The site on the bifunctional protein PyrR poses a mixed chemical problem. A nonpolar patch of leucine, isoleucine and proline lies among arginines and an aspartate, so a binder has to cover greasy surface while accommodating charges of both signs. The binder here is a helical minibinder of 69 residues. Every structure, and the effect of every edit, is inferred by computation rather than measured.

Target sequence: MGEKQILDADDIRRAMTRIAHEIVERNAGVRDVALVGVRRRGVPLALRLAAALEEIEGVRVPVGILDITLYRDDLGIRGPAPVVHATDIPFDINGRTVVLVDDVLYTGRTVRAALDALTDFGRPARIQLAVLIDRGHRELPIRADFVGKNVPTSRDERIATRLHEVDGGVDGVFIVRVSESTTE

Starting binder: GGSSEEEAAKEELAKAENKLMLVAEMFGVDPSLSYAEQMEKLVELDPFYAAFRDKWKKAVERLDERAAQ

The two are predicted to dock like this:
Amino acid sequence: MGEKQILDADDIRRAMTRIAHEIVERNAGVRDVALVGVRRRGVPLALRLAAALEEIEGVRVPVGILDITLYRDDLGIRGPAPVVHATDIPFDINGRTVVLVDDVLYTGRTVRAALDALTDFGRPARIQLAVLIDRGHRELPIRADFVGKNVPTSRDERIATRLHEVDGGVDGVFIVRVSESTTE
Amino acid sequence: GGSSEEEAAKEELAKAENKLMLVAEMFGVDPSLSYAEQMEKLVELDPFYAAFRDKWKKAVERLDERAAQ
């Protein structure tokens, strides 16, 4: 009962289309642009953005995957598991404008981890940040270049993004309360 | 010859300064500041980068020492 839908599927589609146009405008085209989606839900969003950019500019924009969470998931696994790098950036990022894509911007800590990982991987000329939701509560002075919607939340709320590619069902963005109710 | 270690040190420094430029821009650090000033501002904003600063400082020192010889 503690969830409220704030974006439906059409809202998400329109946000992705608008962000794609903003990317083209900010960069005067997309010739040197590549997208890198932060796992989990940044990846389908990056793929949708690439499709939108191709529709606008007639050029295929490369898409990579950056996974900073798998590093922690190696701990505690039975036996010594090799470090699994789920990052897959099968193109040269050197000298490119890389647009980092994630679903929700919160404290900025995920973006910080992504910046560190990406700059170890190569030497892009620029890094821009696109997020579907900026929920505030920044702990770091990081600002997204492209934002689908600014959604002020309280600290006992979180944003749940549901995308059919990874979650099944119908696309949507929800506010989920984690606080105890007055009757509980 | 003997310059291959110097070229590796120069490349390491160039990578560090490229990273500094990208991260500092994302954090809103004034790009007109010197690299040293940008680095100190970045660490002030986020101590996470202190190890990065130390690595950068060592790379600069290594090249300065080689140039003095």

In the starting model, the binder's first helix lays Leu22, Met26 and Phe27 across the nonpolar patch. Its second and third helices, with the loop between them, meet target Pro141, Leu140, Arg112 and Asp116. All edits are to the binder.

## Mutant 1: Asn18→Tyr

The Asn18→Tyr mutant is predicted to bind worse and is dropped. Asn18, in the first helix, rests against target Arg123. With tyrosine, the binder cannot be placed reliably, so its new contacts are unknown; the long phenolic side chain may be too bulky here.

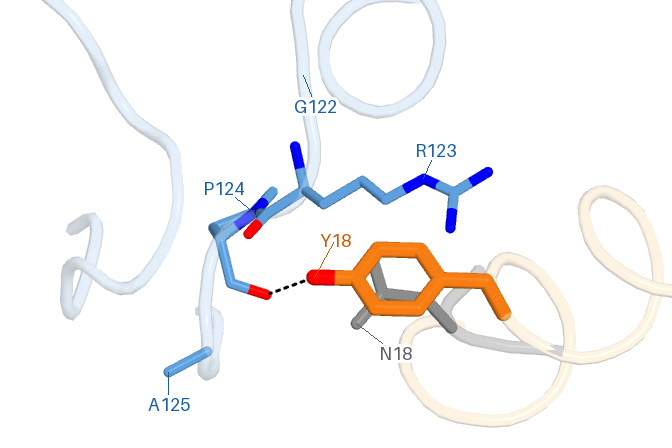
Asn18→Tyr beside target Arg123 and Pro124, with the old side chain gray, the new one orange and target residues blue. Dashes in these pictures mark polar contacts in a single prediction; the description keeps to bonds found in a majority of the models.

## Mutant 2: Phe27→Ile

With Phe27→Ile, predicted binding suffers. The first-helix ring covers target Leu140, Pro141 and Ile142, and the mutant has no dependable docking arrangement. Isoleucine is still hydrophobic, but its shorter, branched shape probably covers this loop less well.

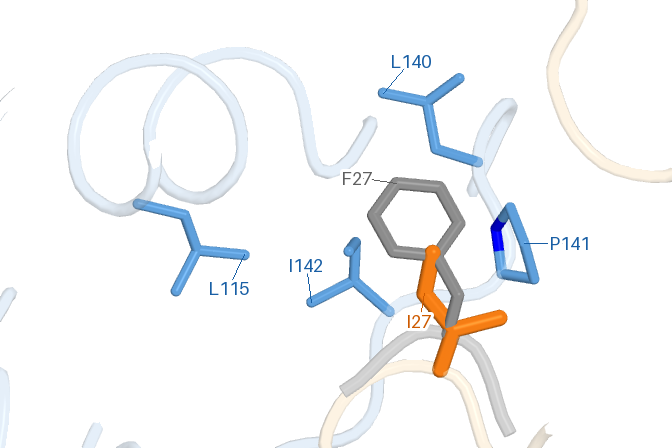
Phe27→Ile with target Leu115, Leu140, Pro141 and Ile142.

## Mutant 3: Asn18→Glu

If Asn18→Glu were made, binding would be expected to weaken severely. An acid beside target Arg123 looks attractive, yet no trustworthy complex emerges. A nearby opposite charge apparently does not ensure a fit, perhaps because a carboxylate is costly to strip of water.

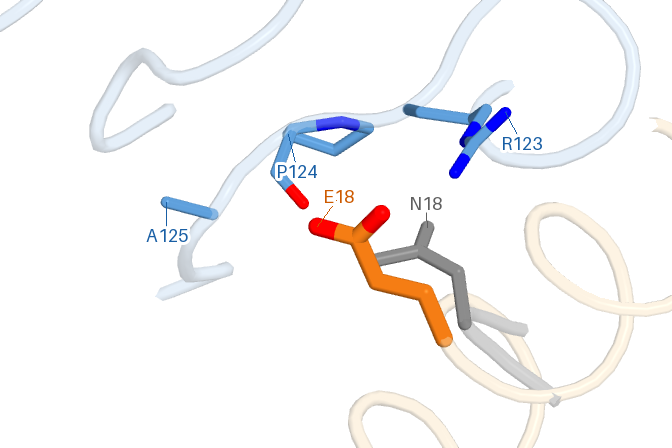
Asn18→Glu, laid onto the earlier design's pose, near target Arg123, Pro124 and Ala125.

## Mutant 4: Tyr49→Ser

Tyr49→Ser makes predicted binding far worse. Tyr49, in the third helix, lies against target Arg112, and the mutant's placement is uncertain. An aromatic ring offers arginine a broad surface that serine is probably too small to replace.

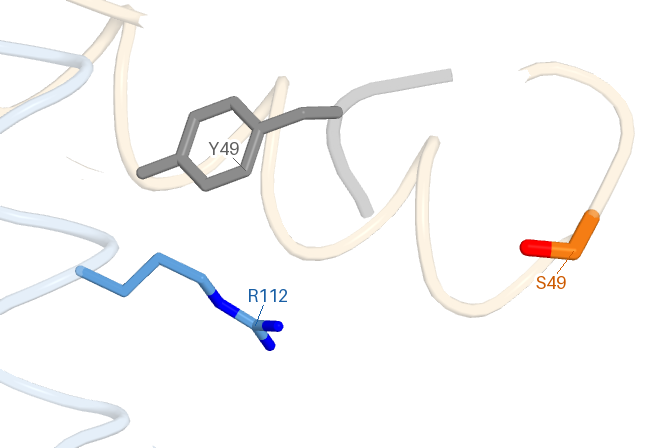
Tyr49→Ser, laid onto the earlier design's pose, beside target Arg112.

## Mutant 5: Met26→Phe

With Met26→Phe in place, the binder is modelled to bind worse. Met26 reaches from the first helix among target Leu115, Ile127, Leu129 and Ile142. The new contacts cannot be read with confidence, but a rigid ring plausibly fits this space less well than flexible methionine.

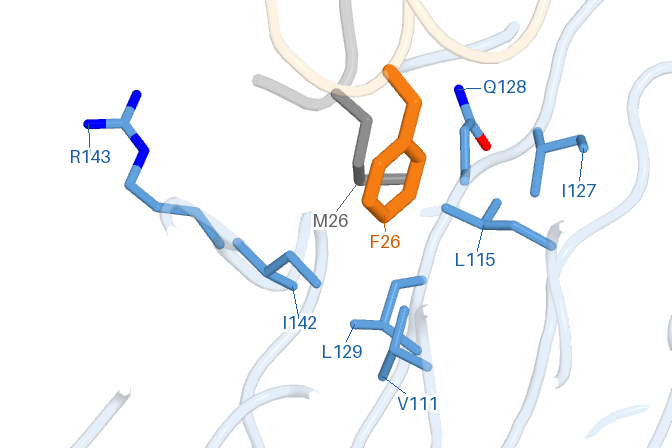
Met26→Phe among target Leu115, Ile127, Leu129 and Ile142.

## Mutant 6: Lys15→Arg

The prediction places Lys15→Arg level with the best design so far, still the starting binder. Both side chains touch target Arg123 from the first helix, but arginine brings its positive charge close, and binder Glu11 loses its salt bridge to Arg123. Neither change carries an evident net cost. Lys15 stays.

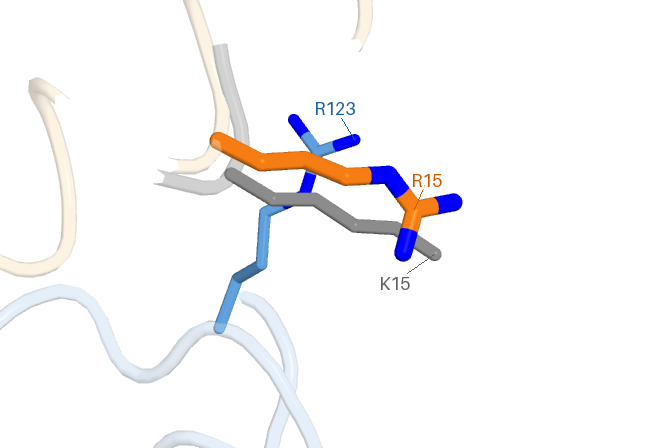
Lys15→Arg next to target Arg123.

## Mutant 7: Phe48→Glu

The Phe48→Glu mutant shows no predicted gain or loss and is set aside. Phe48, in the third helix, contacts target Arg112 and Asp116. Glutamate keeps the Arg112 contact but approaches the like charge of target Asp73. Binder Tyr49 gains a hydrogen bond to Asp116, while binder Asp46 loses its close packing with Arg112. These effects may cancel.

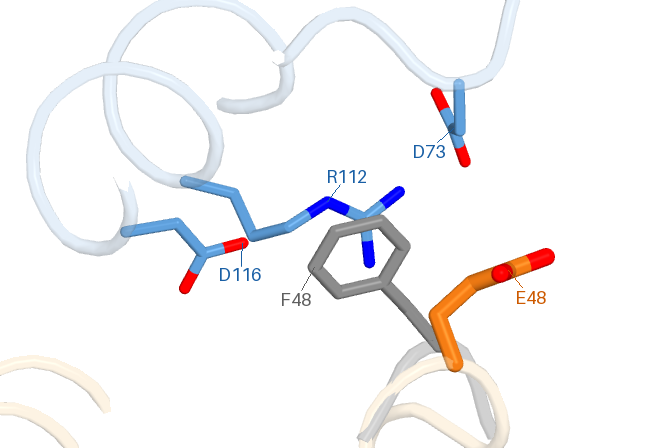
Phe48→Glu with target Asp73, Arg112 and Asp116.

## Mutant 8: Leu45→Ile

As for Leu45→Ile, computed binding is essentially unaffected. Either isomer sits against target Pro141 from the second helix, which suggests that this contact tolerates different branching. Leucine is retained.

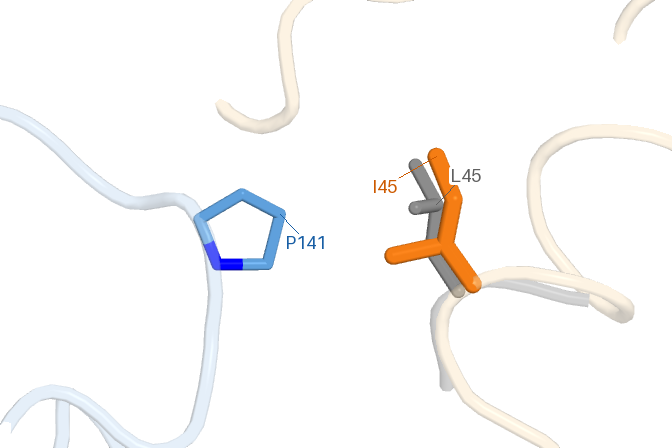
Leu45→Ile beside target Pro141.

## Mutant 9: Glu17→Asp

Making Glu17→Asp would be expected to improve binding. The edit shortens a first-helix side chain while keeping its charge. Neither residue touches the target consistently, so the contacts do not explain the gain. This mutant becomes the best design so far, and Asp17 is carried forward.

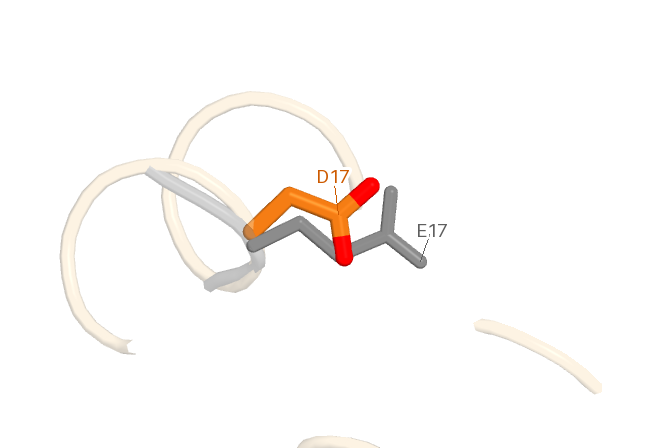
Glu17→Asp, with no target residue close enough to be drawn.

## Mutant 10: Phe27→Asn

Phe27→Asn leaves the binder with far weaker predicted binding and no reliable position on the target. A small polar amide is probably a poor substitute for the ring against the nonpolar side chains of target Leu140, Pro141 and Ile142.

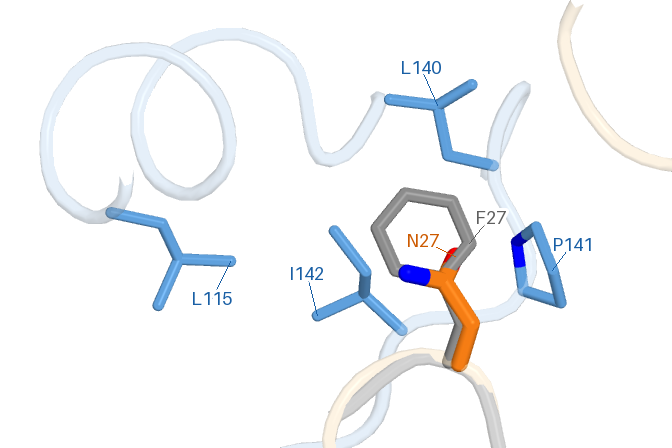
Phe27→Asn, laid onto the earlier design's pose, near target Leu140, Pro141 and Ile142.

## Mutant 11: Lys19→Arg

Carrying Lys19→Arg, the binder is expected to bind far worse. Lys19, in the first helix, forms a salt bridge with target Asp116 and leans on target Thr119. Arginine preserves the charge, yet the modelled complex becomes uncertain. Its larger, flat head may not fit where lysine's compact amine does.

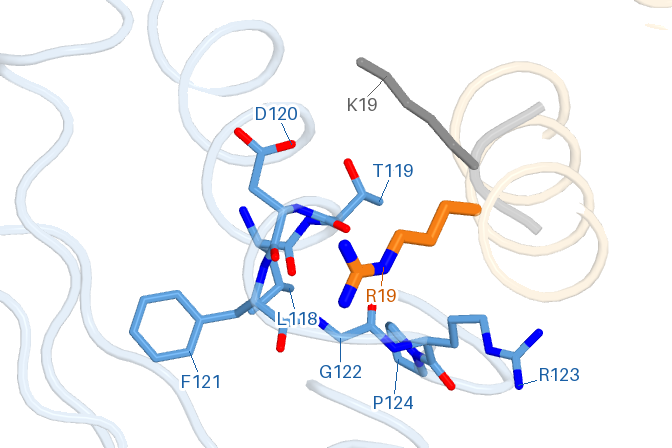
Lys19→Arg, laid onto the earlier design's pose, near target Thr119, Asp120 and Arg123.

## Mutant 12: Phe27→Ile with Asp17

Phe27→Ile, now alongside Asp17, ranks far below the best design so far in predicted binding. Again no credible arrangement replaces the ring's contacts with target Leu140, Pro141 and Ile142. A loss in both backgrounds suggests that hydrophobicity alone is insufficient here.

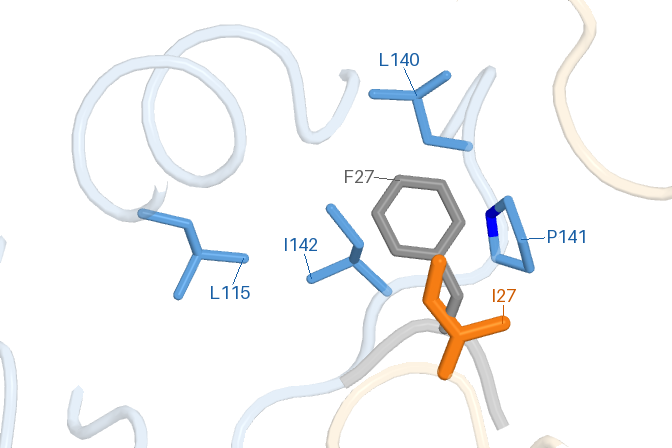
Phe27→Ile near target Leu115, Leu140, Pro141 and Ile142.

## Mutant 13: Leu45→Ala

The Leu45→Ala mutant is dropped, with much worse predicted binding. Its placement is unresolved, but a methyl group probably cannot reach target Pro141 as leucine does. Since isoleucine is tolerated, nonpolar bulk seems to matter more than exact shape.

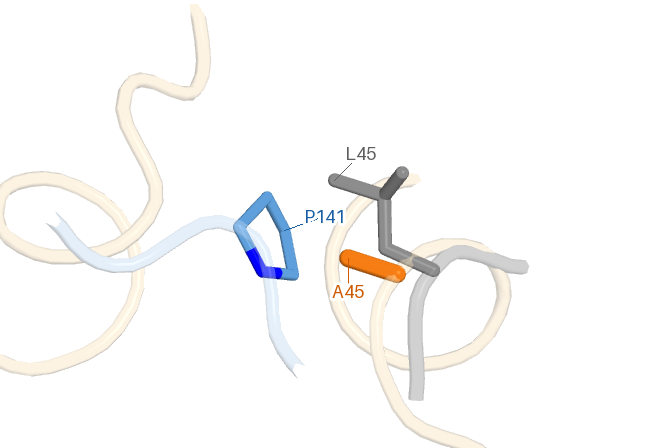
Leu45→Ala beside target Pro141.

## Mutant 14: Asn18→His

With Asn18→His, predicted binding improves. In the best design so far, Asn18 touches target Arg123 and hydrogen-bonds to the backbone of target Pro124. Histidine keeps both interactions, while binder Val23 loses contact with target Leu115, so the contacts alone do not explain the gain. A compact polar ring may fill the space better than asparagine, without tyrosine's length or glutamate's negative charge. His18 is carried forward with Asp17.

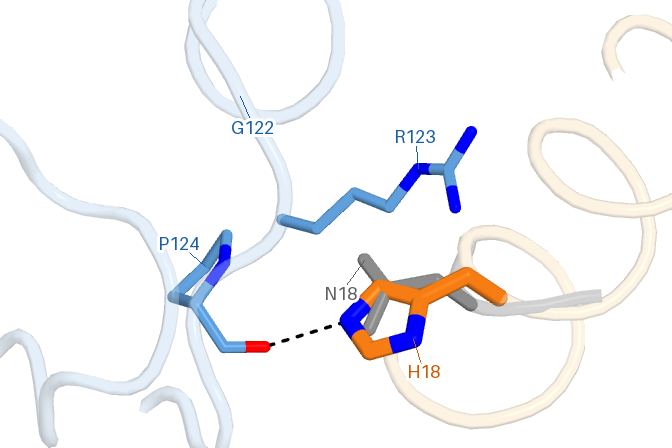
Asn18→His with target Gly122, Arg123 and Pro124.

## Mutant 15: Asp46→Glu

If Asp46→Glu were made, binding would be badly compromised, according to the prediction. From the binder's loop, Asp46 forms a salt bridge with target Arg112 and nestles against both it and target Leu140. Glutamate yields no well-defined complex; its extra methylene may push the charge out of position.

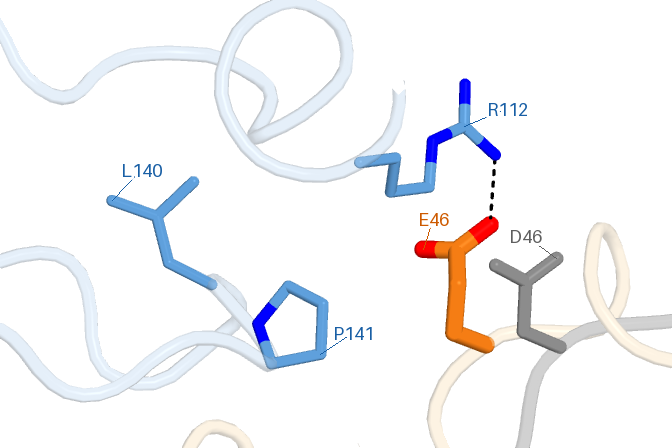
Asp46→Glu near target Arg112, Leu140 and Pro141.

## Mutant 16: Phe48→His

Phe48→His makes modelled binding better. In this background, Phe48 contacts only target Arg112. Histidine keeps that contact and adds a hydrogen bond to target Asp116, as does binder Tyr49. The Tyr49 bond also appears with Glu48, without net benefit, so the advantage may lie in a ring that can itself donate a hydrogen bond. His48 joins Asp17 and His18.

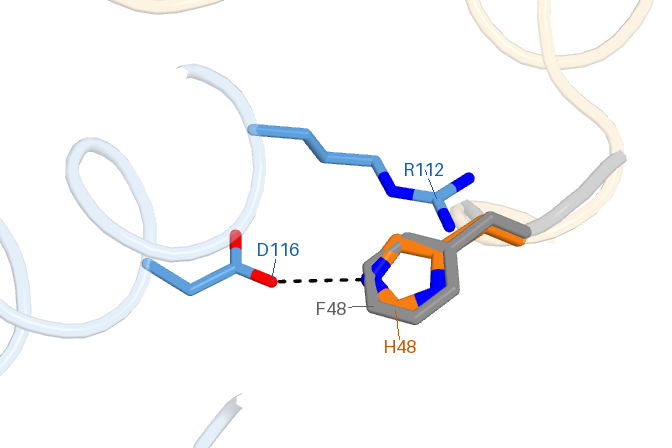
Phe48→His with target Arg112 and Asp116.

## Mutant 17: His48→Trp

With His48→Trp in place, the binder is predicted to bind worse. Tryptophan touches target Arg112 and Asp116, but the hydrogen bonds to Asp116 from binder positions 48 and 49 both disappear. A larger ring apparently does not repay their loss, and His48 stays.

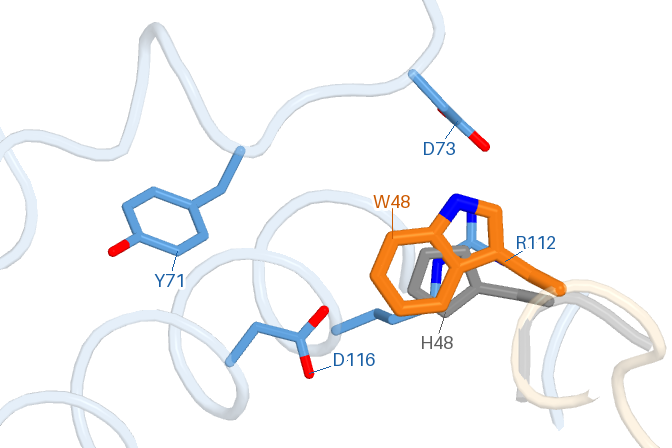
His48→Trp among target Tyr71, Asp73, Arg112 and Asp116.

## Mutant 18: Lys15→Tyr

Predicted binding puts Lys15→Tyr level with the best design so far. Lys15 only grazes target Arg123 here, whereas tyrosine hydrogen-bonds to target Asp120 and the backbone of target Thr119. These bonds may merely replace ones made with water. The edit is not kept.

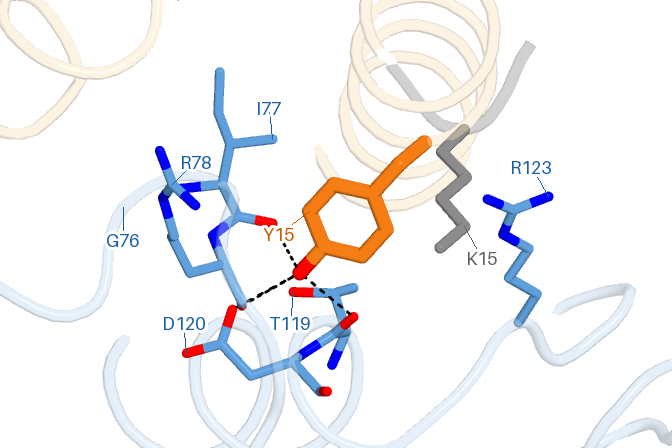
Lys15→Tyr near target Thr119, Asp120 and Arg123.

## The best design and what the site favors

The best design overall combines Glu17→Asp, Asn18→His and Phe48→His. It is predicted to bind far better than the starting binder, with a confidently modelled interface.

Final binder: GGSSEEEAAKEELAKADHKLMLVAEMFGVDPSLSYAEQMEKLVELDPHYAAFRDKWKKAVERLDERAAQ

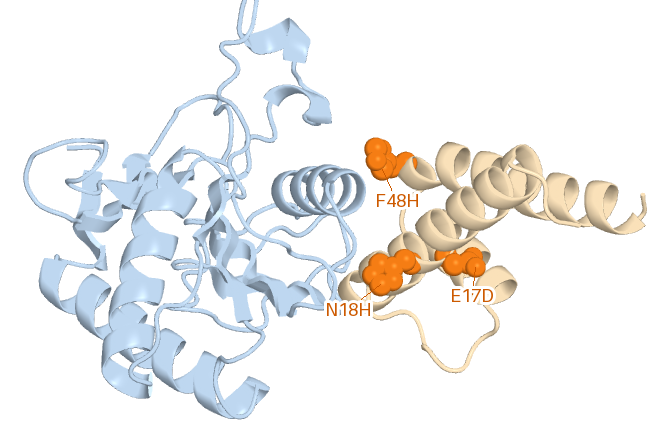
The whole final complex, with the target pale blue, the binder pale orange and the side chains that differ from the start as orange spheres.

The predictions favor a nonpolar center with well-matched shapes. On the binder, that means flexible Met26 among target Leu115, Ile127, Leu129 and Ile142, aromatic Phe27 over the target's Leu140–Ile142 loop, and leucine or isoleucine at position 45 against target Pro141. Binder Leu22 also lies in this center, though no mutant tests it.

Around the center, they favor polar groups of the right reach. Binder Lys19 pairs with target Asp116, and binder Asp46 with target Arg112. Histidine suits position 18, meeting target Arg123 and the Pro124 backbone. Binder His48 and Tyr49 each offer a ring to target Arg112 and a hydrogen bond to target Asp116. Binder position 15 accepts lysine, arginine or tyrosine, and Asp17 is preferred for reasons the contacts leave open.

The predictions argue against small side chains at binder positions 45 and 49, giving up the ring at 27, phenylalanine at 26, tyrosine or glutamate at 18, and tryptophan at 48. They also disfavor lengthening the salt-bridging residues at 19 and 46, even when the charge is preserved.